The target is a glycosyltransferase.

Target sequence: MQRIIYVAGVNRKHLAEHADGVPFWLLSATLLRKYPSWLDGRLKGRKVRWDPGTFSEDAISYPRYRSYIDRYVRSSDDYLQYDEIGDAEATAWYLQDMRRRGYAPIPVMQGNMHYLLRTEPLVAVGGLVRMSKDARRRYLDELFYDHRPASQIHLLGMLNPEWFAPYEQARYGDNTSWIPRDEWNRRKTIEAWLKEYGDQWIEFIPRELVQMAMGF

Starting minibinder sequence: SDEEEFQSKLKEMRAILANKDLSFKEQAEKAHEVAVAVKNKKVRLRLFKVLIKELNVIGKEVAKEELQ

Predicted complex (target, then binder):
Amino acid sequence: MQRIIYVAGVNRKHLAEHADGVPFWLLSATLLRKYPSWLDGRLKGRKVRWDPGTFSEDAISYPRYRSYIDRYVRSSDDYLQYDEIGDAEATAWYLQDMRRRGYAPIPVMQGNMHYLLRTEPLVAVGGLVRMSKDARRRYLDELFYDHRPASQIHLLGMLNPEWFAPYEQARYGDNTSWIPRDEWNRRKTIEAWLKEYGDQWIEFIPRELVQMAMGF
Amino acid sequence: SDEEEFQSKLKEMRAILANKDLSFKEQAEKAHEVAVAVKNKKVRLRLFKVLIKELNVIGKEVAKEELQ
């Protein structure tokens, strides 16, 4: 089974130059709210998954996120639903309201919305980065072995093969660890990360095939 | 009243969830259509809370059947 990794955190021109060799980008509508001029010329031939970026206190508003989708999201892209972190009922409402308005967002599972694993072809799972490794292992074991998703799963913020290999339905990941913090806190570039782990599970496919194969 | 609207919509949603002519996905979609249409925010969110819980129960049963 092919697994697909989105490069996350491309919010400045020089980062975009560094990530140029990766065909899958996860972009934040909150961080790129004004849709910078340098971005448009760099999306040709890429598959983009848009995230509303609702983690931030100054997050894009729900109506503005819908307008952002209308103006900037290409037919070849997909996008996560608008969500309210920590509020499963509001998040479920946003999904249904977006669908009622004619949008086709990727559902985001917040807490106990496990029924989505039966009804949806693709579900994004968040909140994993903040878990300890032990808690994350227990959570993912429960998700995949007890609830047994019919869906393909995007594990938000995950790249390390240890979080994907046990779980056949864990199809997508994304990560910002390729972004250097400073010289003293060396983060692996996306290239170094892929060199360390790429032979095990991570697959890059030609950009042309991505455009043809990943129609949502 | 709010309670009357809640109980009326809940009954409608439960009839959809009990309809075995619908697939589980269809049950979920049609039940959500009832809840999303409610204008009163407090009643609507209360319906979503019950709906999530009841869909999770049904979804667990569907997952068990898929093992066969």

All structures and binding effects here are computed rather than measured, and the predictions may be mistaken.

## Variant 1: H32T

With H32T, in the binder's second helix, the design ranks lower than the start, which remains the incumbent. H32 lies against target Q96 and Y115 and hydrogen bonds to the tyrosine. The shorter threonine hydrogen bonds to Q96 but no longer reaches Y115, apparently an unfavorable trade.

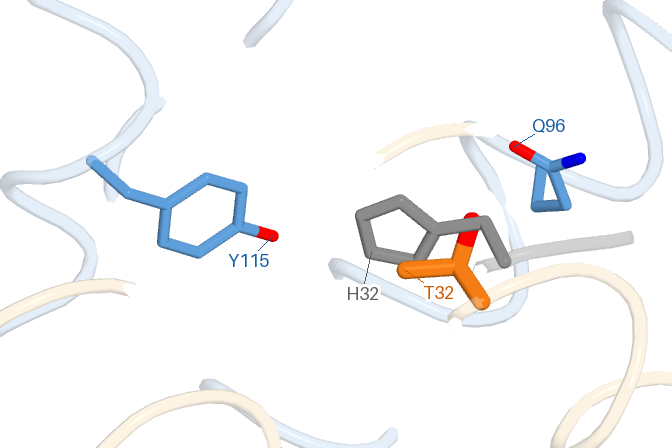
H32T beside target Q96 and Y115, with the old side chain in gray, the new one in orange and target residues in blue. Each close-up shows one of several predicted models, with close polar atoms joined by dashes; the discussion ignores those that don't recur across predictions.

## Variant 2: V36Q and N56T

V36Q in helix 2 and N56T in helix 3 make a far poorer predicted binder. In the incumbent, V36 rests against target Q96 and D97, while N56 hydrogen bonds to the backbone of target N112, H114 and Y115. The variant cannot be placed reliably on the target. Losing the asparagine amide may matter, but the two replacements cannot be separated.

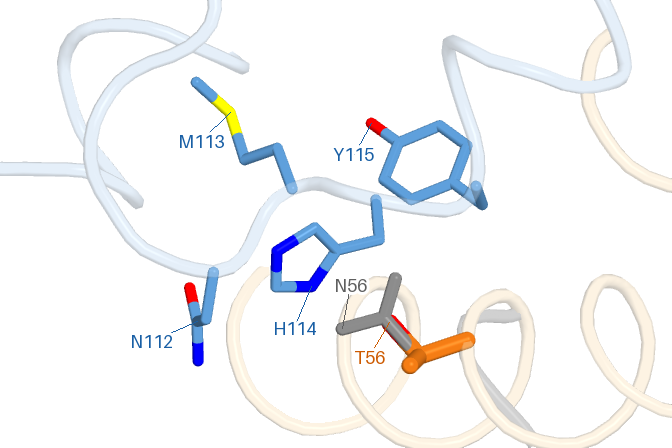
N56T overlaid on the incumbent's pose, near target N112, M113, H114 and Y115.

## Variant 3: R44Y

The modelled interface deteriorates sharply with R44Y, in helix 3. R44 lies against target W93, a pairing that suits a flat, positively charged group. Tyrosine instead hydrogen bonds to the backbone of target E89, and binder F48 loses target W93 and Q96. Disengaging from the tryptophan probably contributes to the decline.

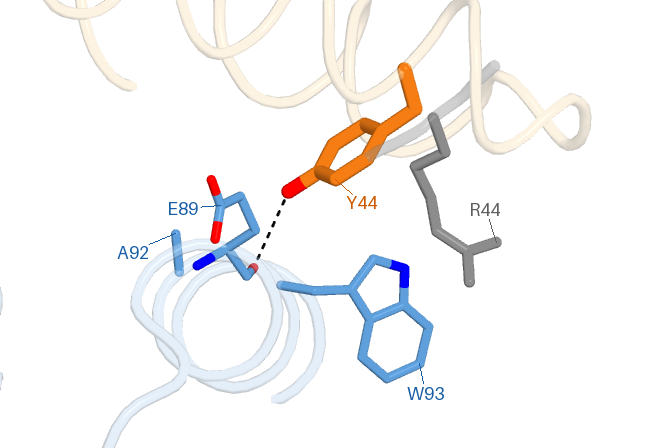
R44Y with target E89, A92 and W93.

## Variant 4: F48L and A63I

Pairing F48L with A63I, both in helix 3, makes the modelled interaction much weaker. The incumbent's F48 ring covers A92, W93 and Q96 on a target helix, and its A63 touches target R118. Leucine may cover that helix less well, but no dependable binding arrangement emerges and neither replacement is isolated.

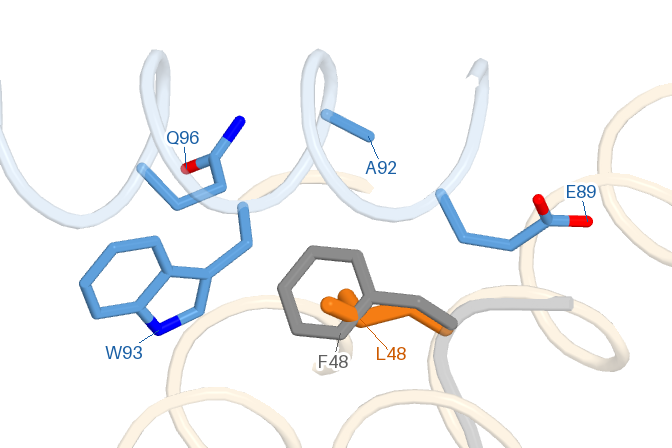
F48L superimposed on the incumbent's pose, with target E89, A92, W93 and Q96.

## Variant 5: K49M

The helix 3 replacement K49M ranks far lower. Both lysine and methionine lie against target E89, so the contacts alone do not explain the drop. One plausible cause is the removal of a positive charge beside the glutamate, although no salt bridge is modelled there.

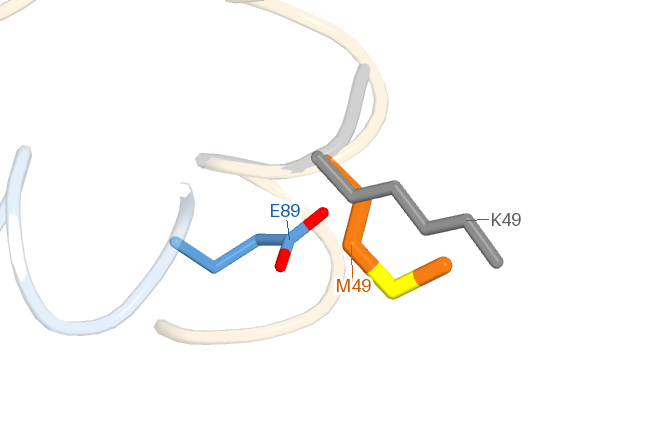
K49M next to target E89.

## Variant 6: F24T and N56H

Combining F24T in helix 2 with N56H gives a much poorer predicted binder. F24 normally leans on target R118 and T119, and threonine offers far less surface. Histidine puts a bulkier ring where N56 meets the target backbone. Either could be costly, but the variant's placement is too uncertain to assign new contacts.

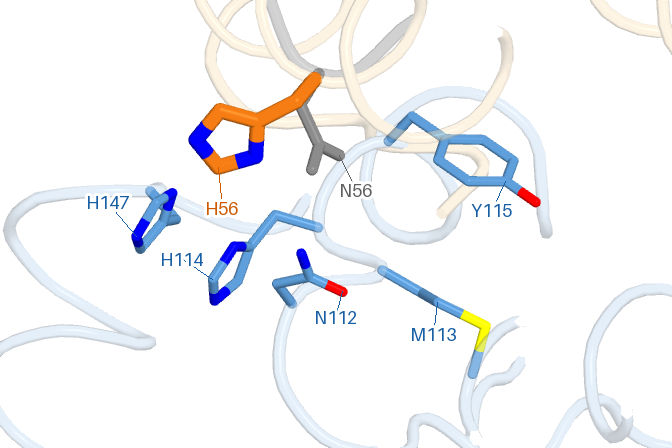
N56H laid over the incumbent's pose, among target N112, M113, H114, Y115 and H147.

## Variant 7: A37V

The modelled interface improves with A37V, in the loop after helix 2, and this variant becomes the incumbent. A37 has no steady target contact, and valine only grazes target R100. Nearby, the backbone of binder V36 gains a hydrogen bond to target W93, and binder F48 gains contact with target E89. The benefit may be indirect, with the branched side chain adjusting how its neighbors sit.

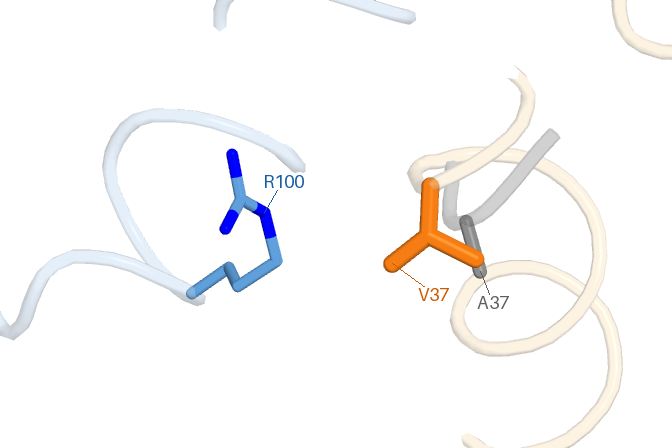
A37V with target R100.

## Variant 8: L45I and N56Q

Adding L45I and N56Q, both in helix 3, to the A37V incumbent makes it rank far lower. L45 touches target E89 in the incumbent, and isoleucine moves its branch closer to the main chain. Glutamine keeps the amide of N56 but extends it by a carbon, possibly spoiling the fit to the target backbone. Without a trustworthy model of this complex, both explanations stay tentative.

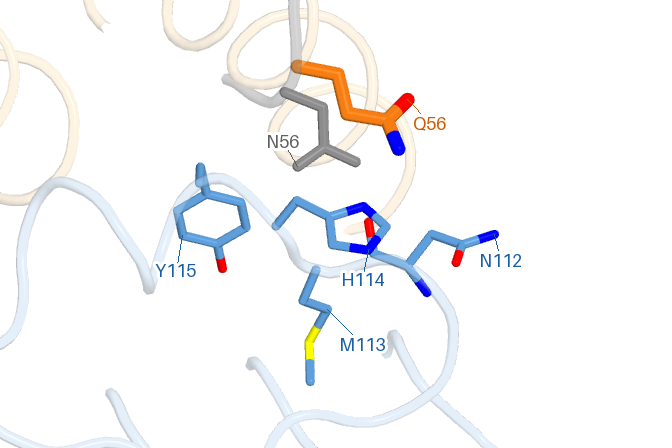
N56Q mapped onto the incumbent's pose, beside target N112, M113, H114 and Y115.

## Variant 9: F48Y

With F48Y, the modelled interaction gets weaker. Tyrosine keeps the phenylalanine's contacts with target E89, A92 and W93 but loses Q96. Its hydroxyl finds no hydrogen bond with the target, which suggests that the extra polar group shifts the ring without compensation.

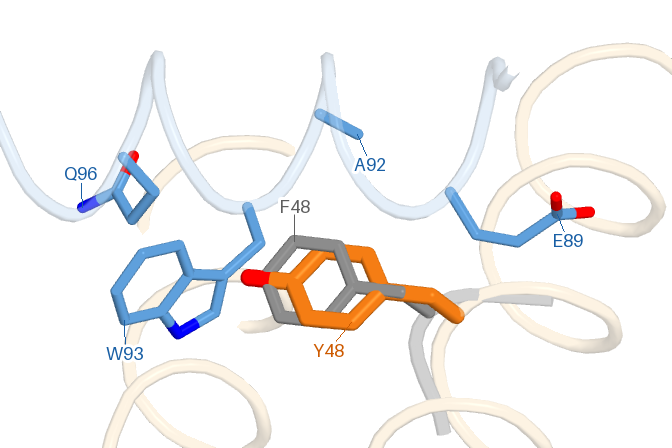
F48Y against target E89, A92, W93 and Q96.

## Variant 10: R44K and E66D

R44K and E66D, near opposite ends of helix 3, yield a far poorer predicted binder. Lysine still meets target W93, and aspartate retains the salt bridge to target R118, so the contacts leave the result unexplained. Arginine's flat end or glutamate's longer reach may matter, since keeping the charges is not enough.

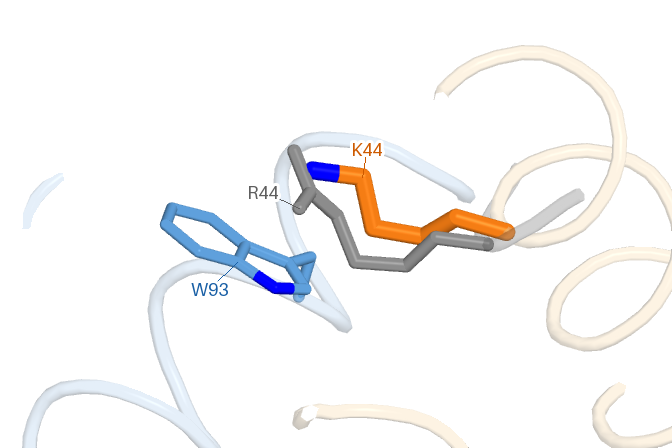
R44K alongside target W93.

## Variant 11: F24L and F48I

Under F24L and F48I, the modelled interface deteriorates greatly. L24 keeps contact with target R118 and T119, whereas I48 holds target E89 and W93 but loses A92 and Q96. The hydrogen bond from binder V36 to target W93 also disappears. These changes hint at position 48, although both rings are removed together.

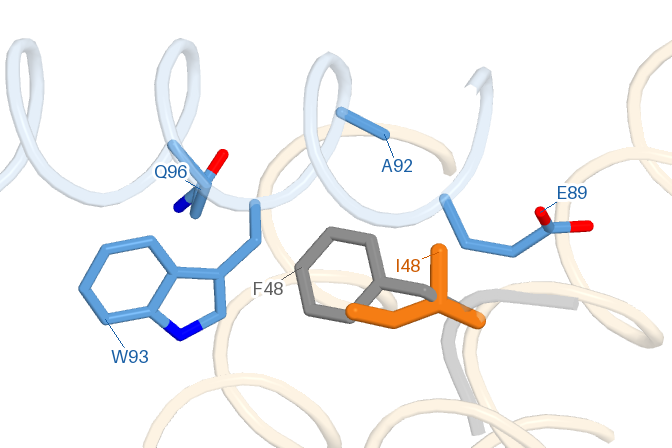
F48I facing target E89, A92, W93 and Q96.

## Variant 12: H32T and F48H

The variant carrying H32T and F48H ranks lower. T32 keeps target Q96 and again loses Y115. The smaller, more polar ring of H48 touches target A88, E89 and A92, giving up W93 and Q96, and binder R44 also leaves W93. H32T is already unfavorable alone in the starting design, so the share due to F48H is unclear.

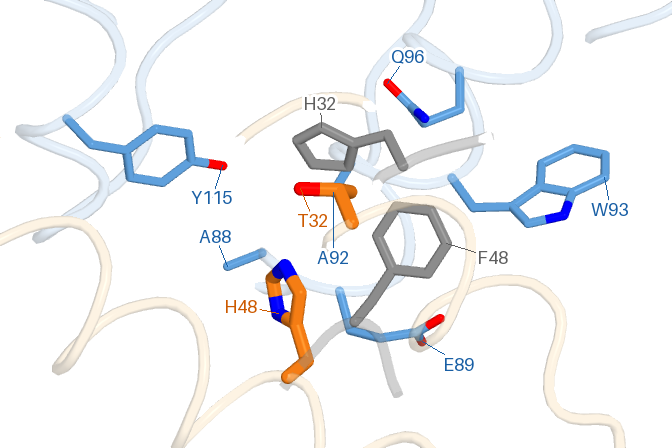
F48H and H32T with target A88, E89, A92, W93, Q96 and Y115.

## Variant 13: N56D

N56D on its own is a poorer predicted binder than the incumbent. The hydrogen bonds to the backbone of target N112, H114 and Y115 give way to marginal contact. Aspartate has nearly the same shape as asparagine, but it is charged and cannot donate a hydrogen bond, so this site appears to favor the neutral amide.

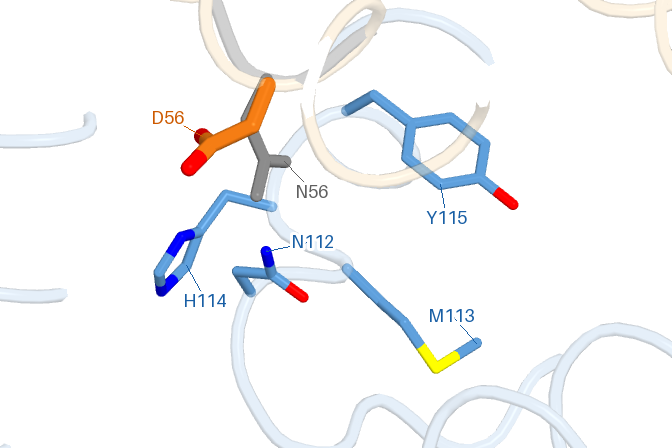
N56D near target N112, M113, H114 and Y115.

## Variant 14: A63Q

A63Q leaves the ranking essentially unchanged and is not carried forward. Alanine touches only target R118, while glutamine also reaches H147 and hydrogen bonds to the backbone of D146 and H147. The cost of taking a flexible, polar side chain out of water may cancel what those bonds provide.

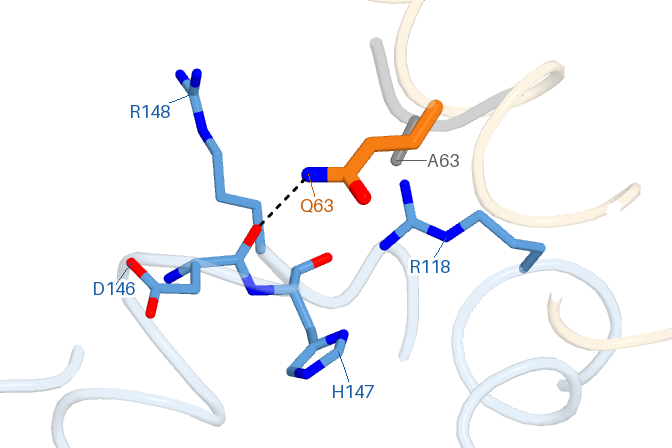
A63Q among target R118, D146, H147 and R148.

## Variant 15: I52K

The modelled interaction becomes much weaker with I52K, midway along helix 3. I52 nestles among target A88, E89, M113 and Y115, while the lysine variant finds no convincing position on the target. A charge is probably hard to bury in this largely nonpolar patch, even with E89 close by.

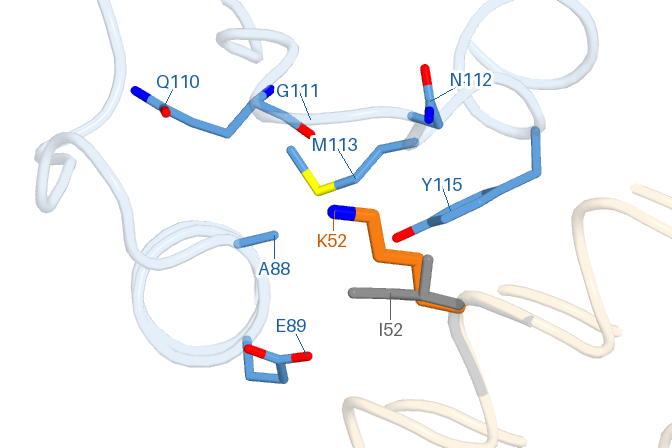
I52K overlaid on the incumbent's pose, with target residues including A88, E89, M113 and Y115.

## Variant 16: F48W

F48W ranks far below the incumbent. The larger ring keeps target E89 and A92 and reaches A88 and M113, but abandons W93 and Q96. Binder R44 and V36 lose their links to W93 as well. Tryptophan seems too bulky to sit as phenylalanine does.

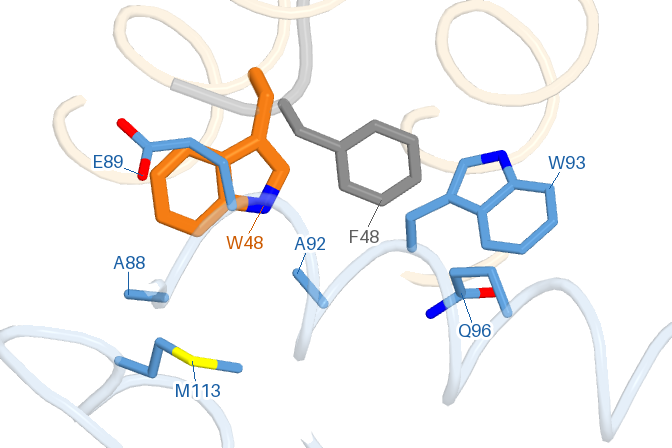
F48W with target A88, E89, A92, W93, Q96 and M113.

## Variant 17: H32S and A63M

Together, H32S and A63M give a better predicted binder, and both join A37V in the incumbent. S32 keeps target Q96 but loses Y115, while M63 extends beyond target R118 to H147 and R148. Elsewhere, binder K25 gains a hydrogen bond to the backbone of target T119, and binder V36 and I52 settle against target W93 and A92, respectively. Methionine may supply the reach of glutamine without its polar cost, but neither replacement is tested alone.

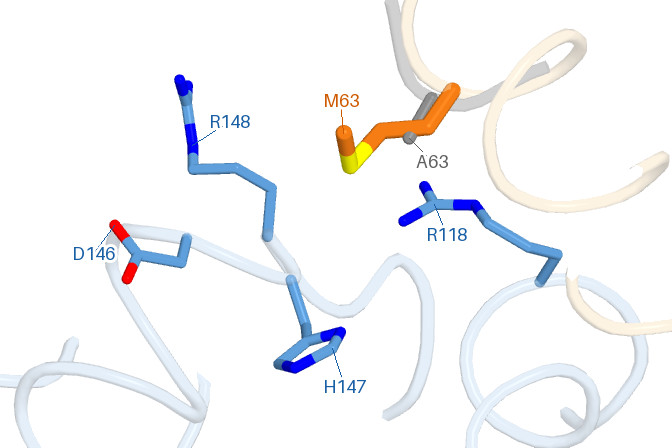
A63M beside target R118, D146, H147 and R148.

## Variant 18: L55K

With L55K in helix 3, the modelled interface deteriorates severely, so the incumbent stays. L55 rests against target Y115, and the lysine variant has no reliably predicted binding position. The likely reason is that a flexible, charged side chain is a poor substitute for leucine against an aromatic ring.

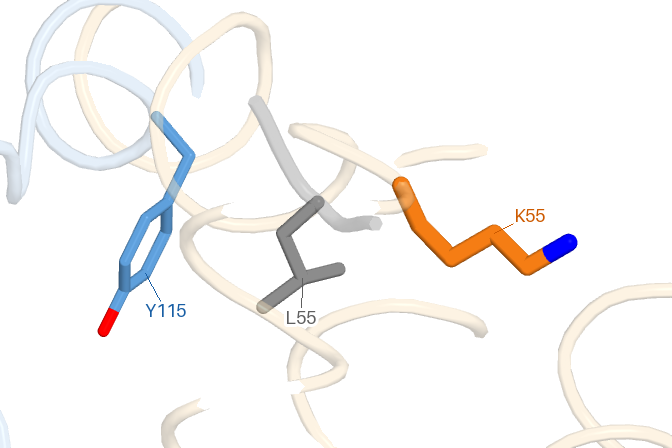
L55K superimposed on the incumbent's pose, next to target Y115.

## The final design

The best design overall is variant 17, which carries H32S, A37V and A63M. It ranks far higher than the start, and its interface is predicted with confidence.

Final sequence: SDEEEFQSKLKEMRAILANKDLSFKEQAEKASEVAVVVKNKKVRLRLFKVLIKELNVIGKEVMKEELQ

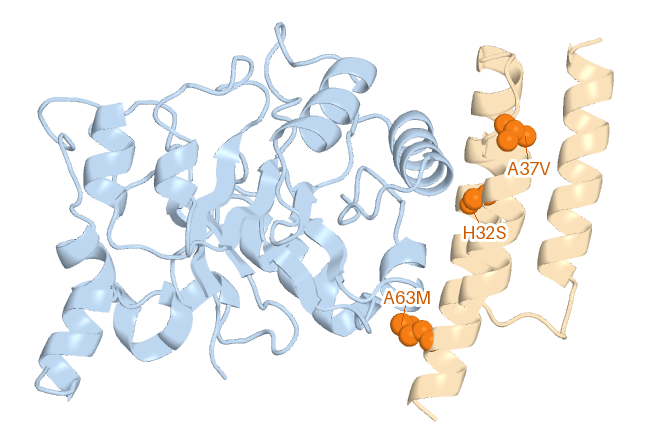
The final complex, with the target in pale blue, the binder in pale orange and the side chains changed by H32S, A37V and A63M as orange spheres.

## What this target wants from a binder

The predictions favor a nonpolar center on binder helix 3. F48 covers target E89, A92, W93 and Q96, I52 fills the patch around target A88, M113 and Y115, and L55 also meets Y115. Phenylalanine is preferred at 48: tyrosine and tryptophan rank lower alone, as do leucine, isoleucine and histidine within pairs. Lysine at 52 or 55 is strongly disfavored.

Around that center, the models prefer specific polar side chains. Asparagine at 56 bonds to the backbone of target N112, H114 and Y115, and every variant that alters it ranks lower, though only aspartate is tested alone. They also favor keeping R44 against target W93, K49 beside target E89 and E66 paired with target R118. Even charge-preserving replacements at 44 and 66 are costly when made together.

The predicted gains come at the edges, from valine at loop position 37 and from serine at 32 combined with methionine at 63, which reaches target H147 and R148. Threonine at 32 is disfavored, and the extra hydrogen bonds of glutamine at 63 bring no advantage. F24, V36 and L45 are changed only in pairs that rank far lower, so the predictions support keeping them without establishing how much each contributes.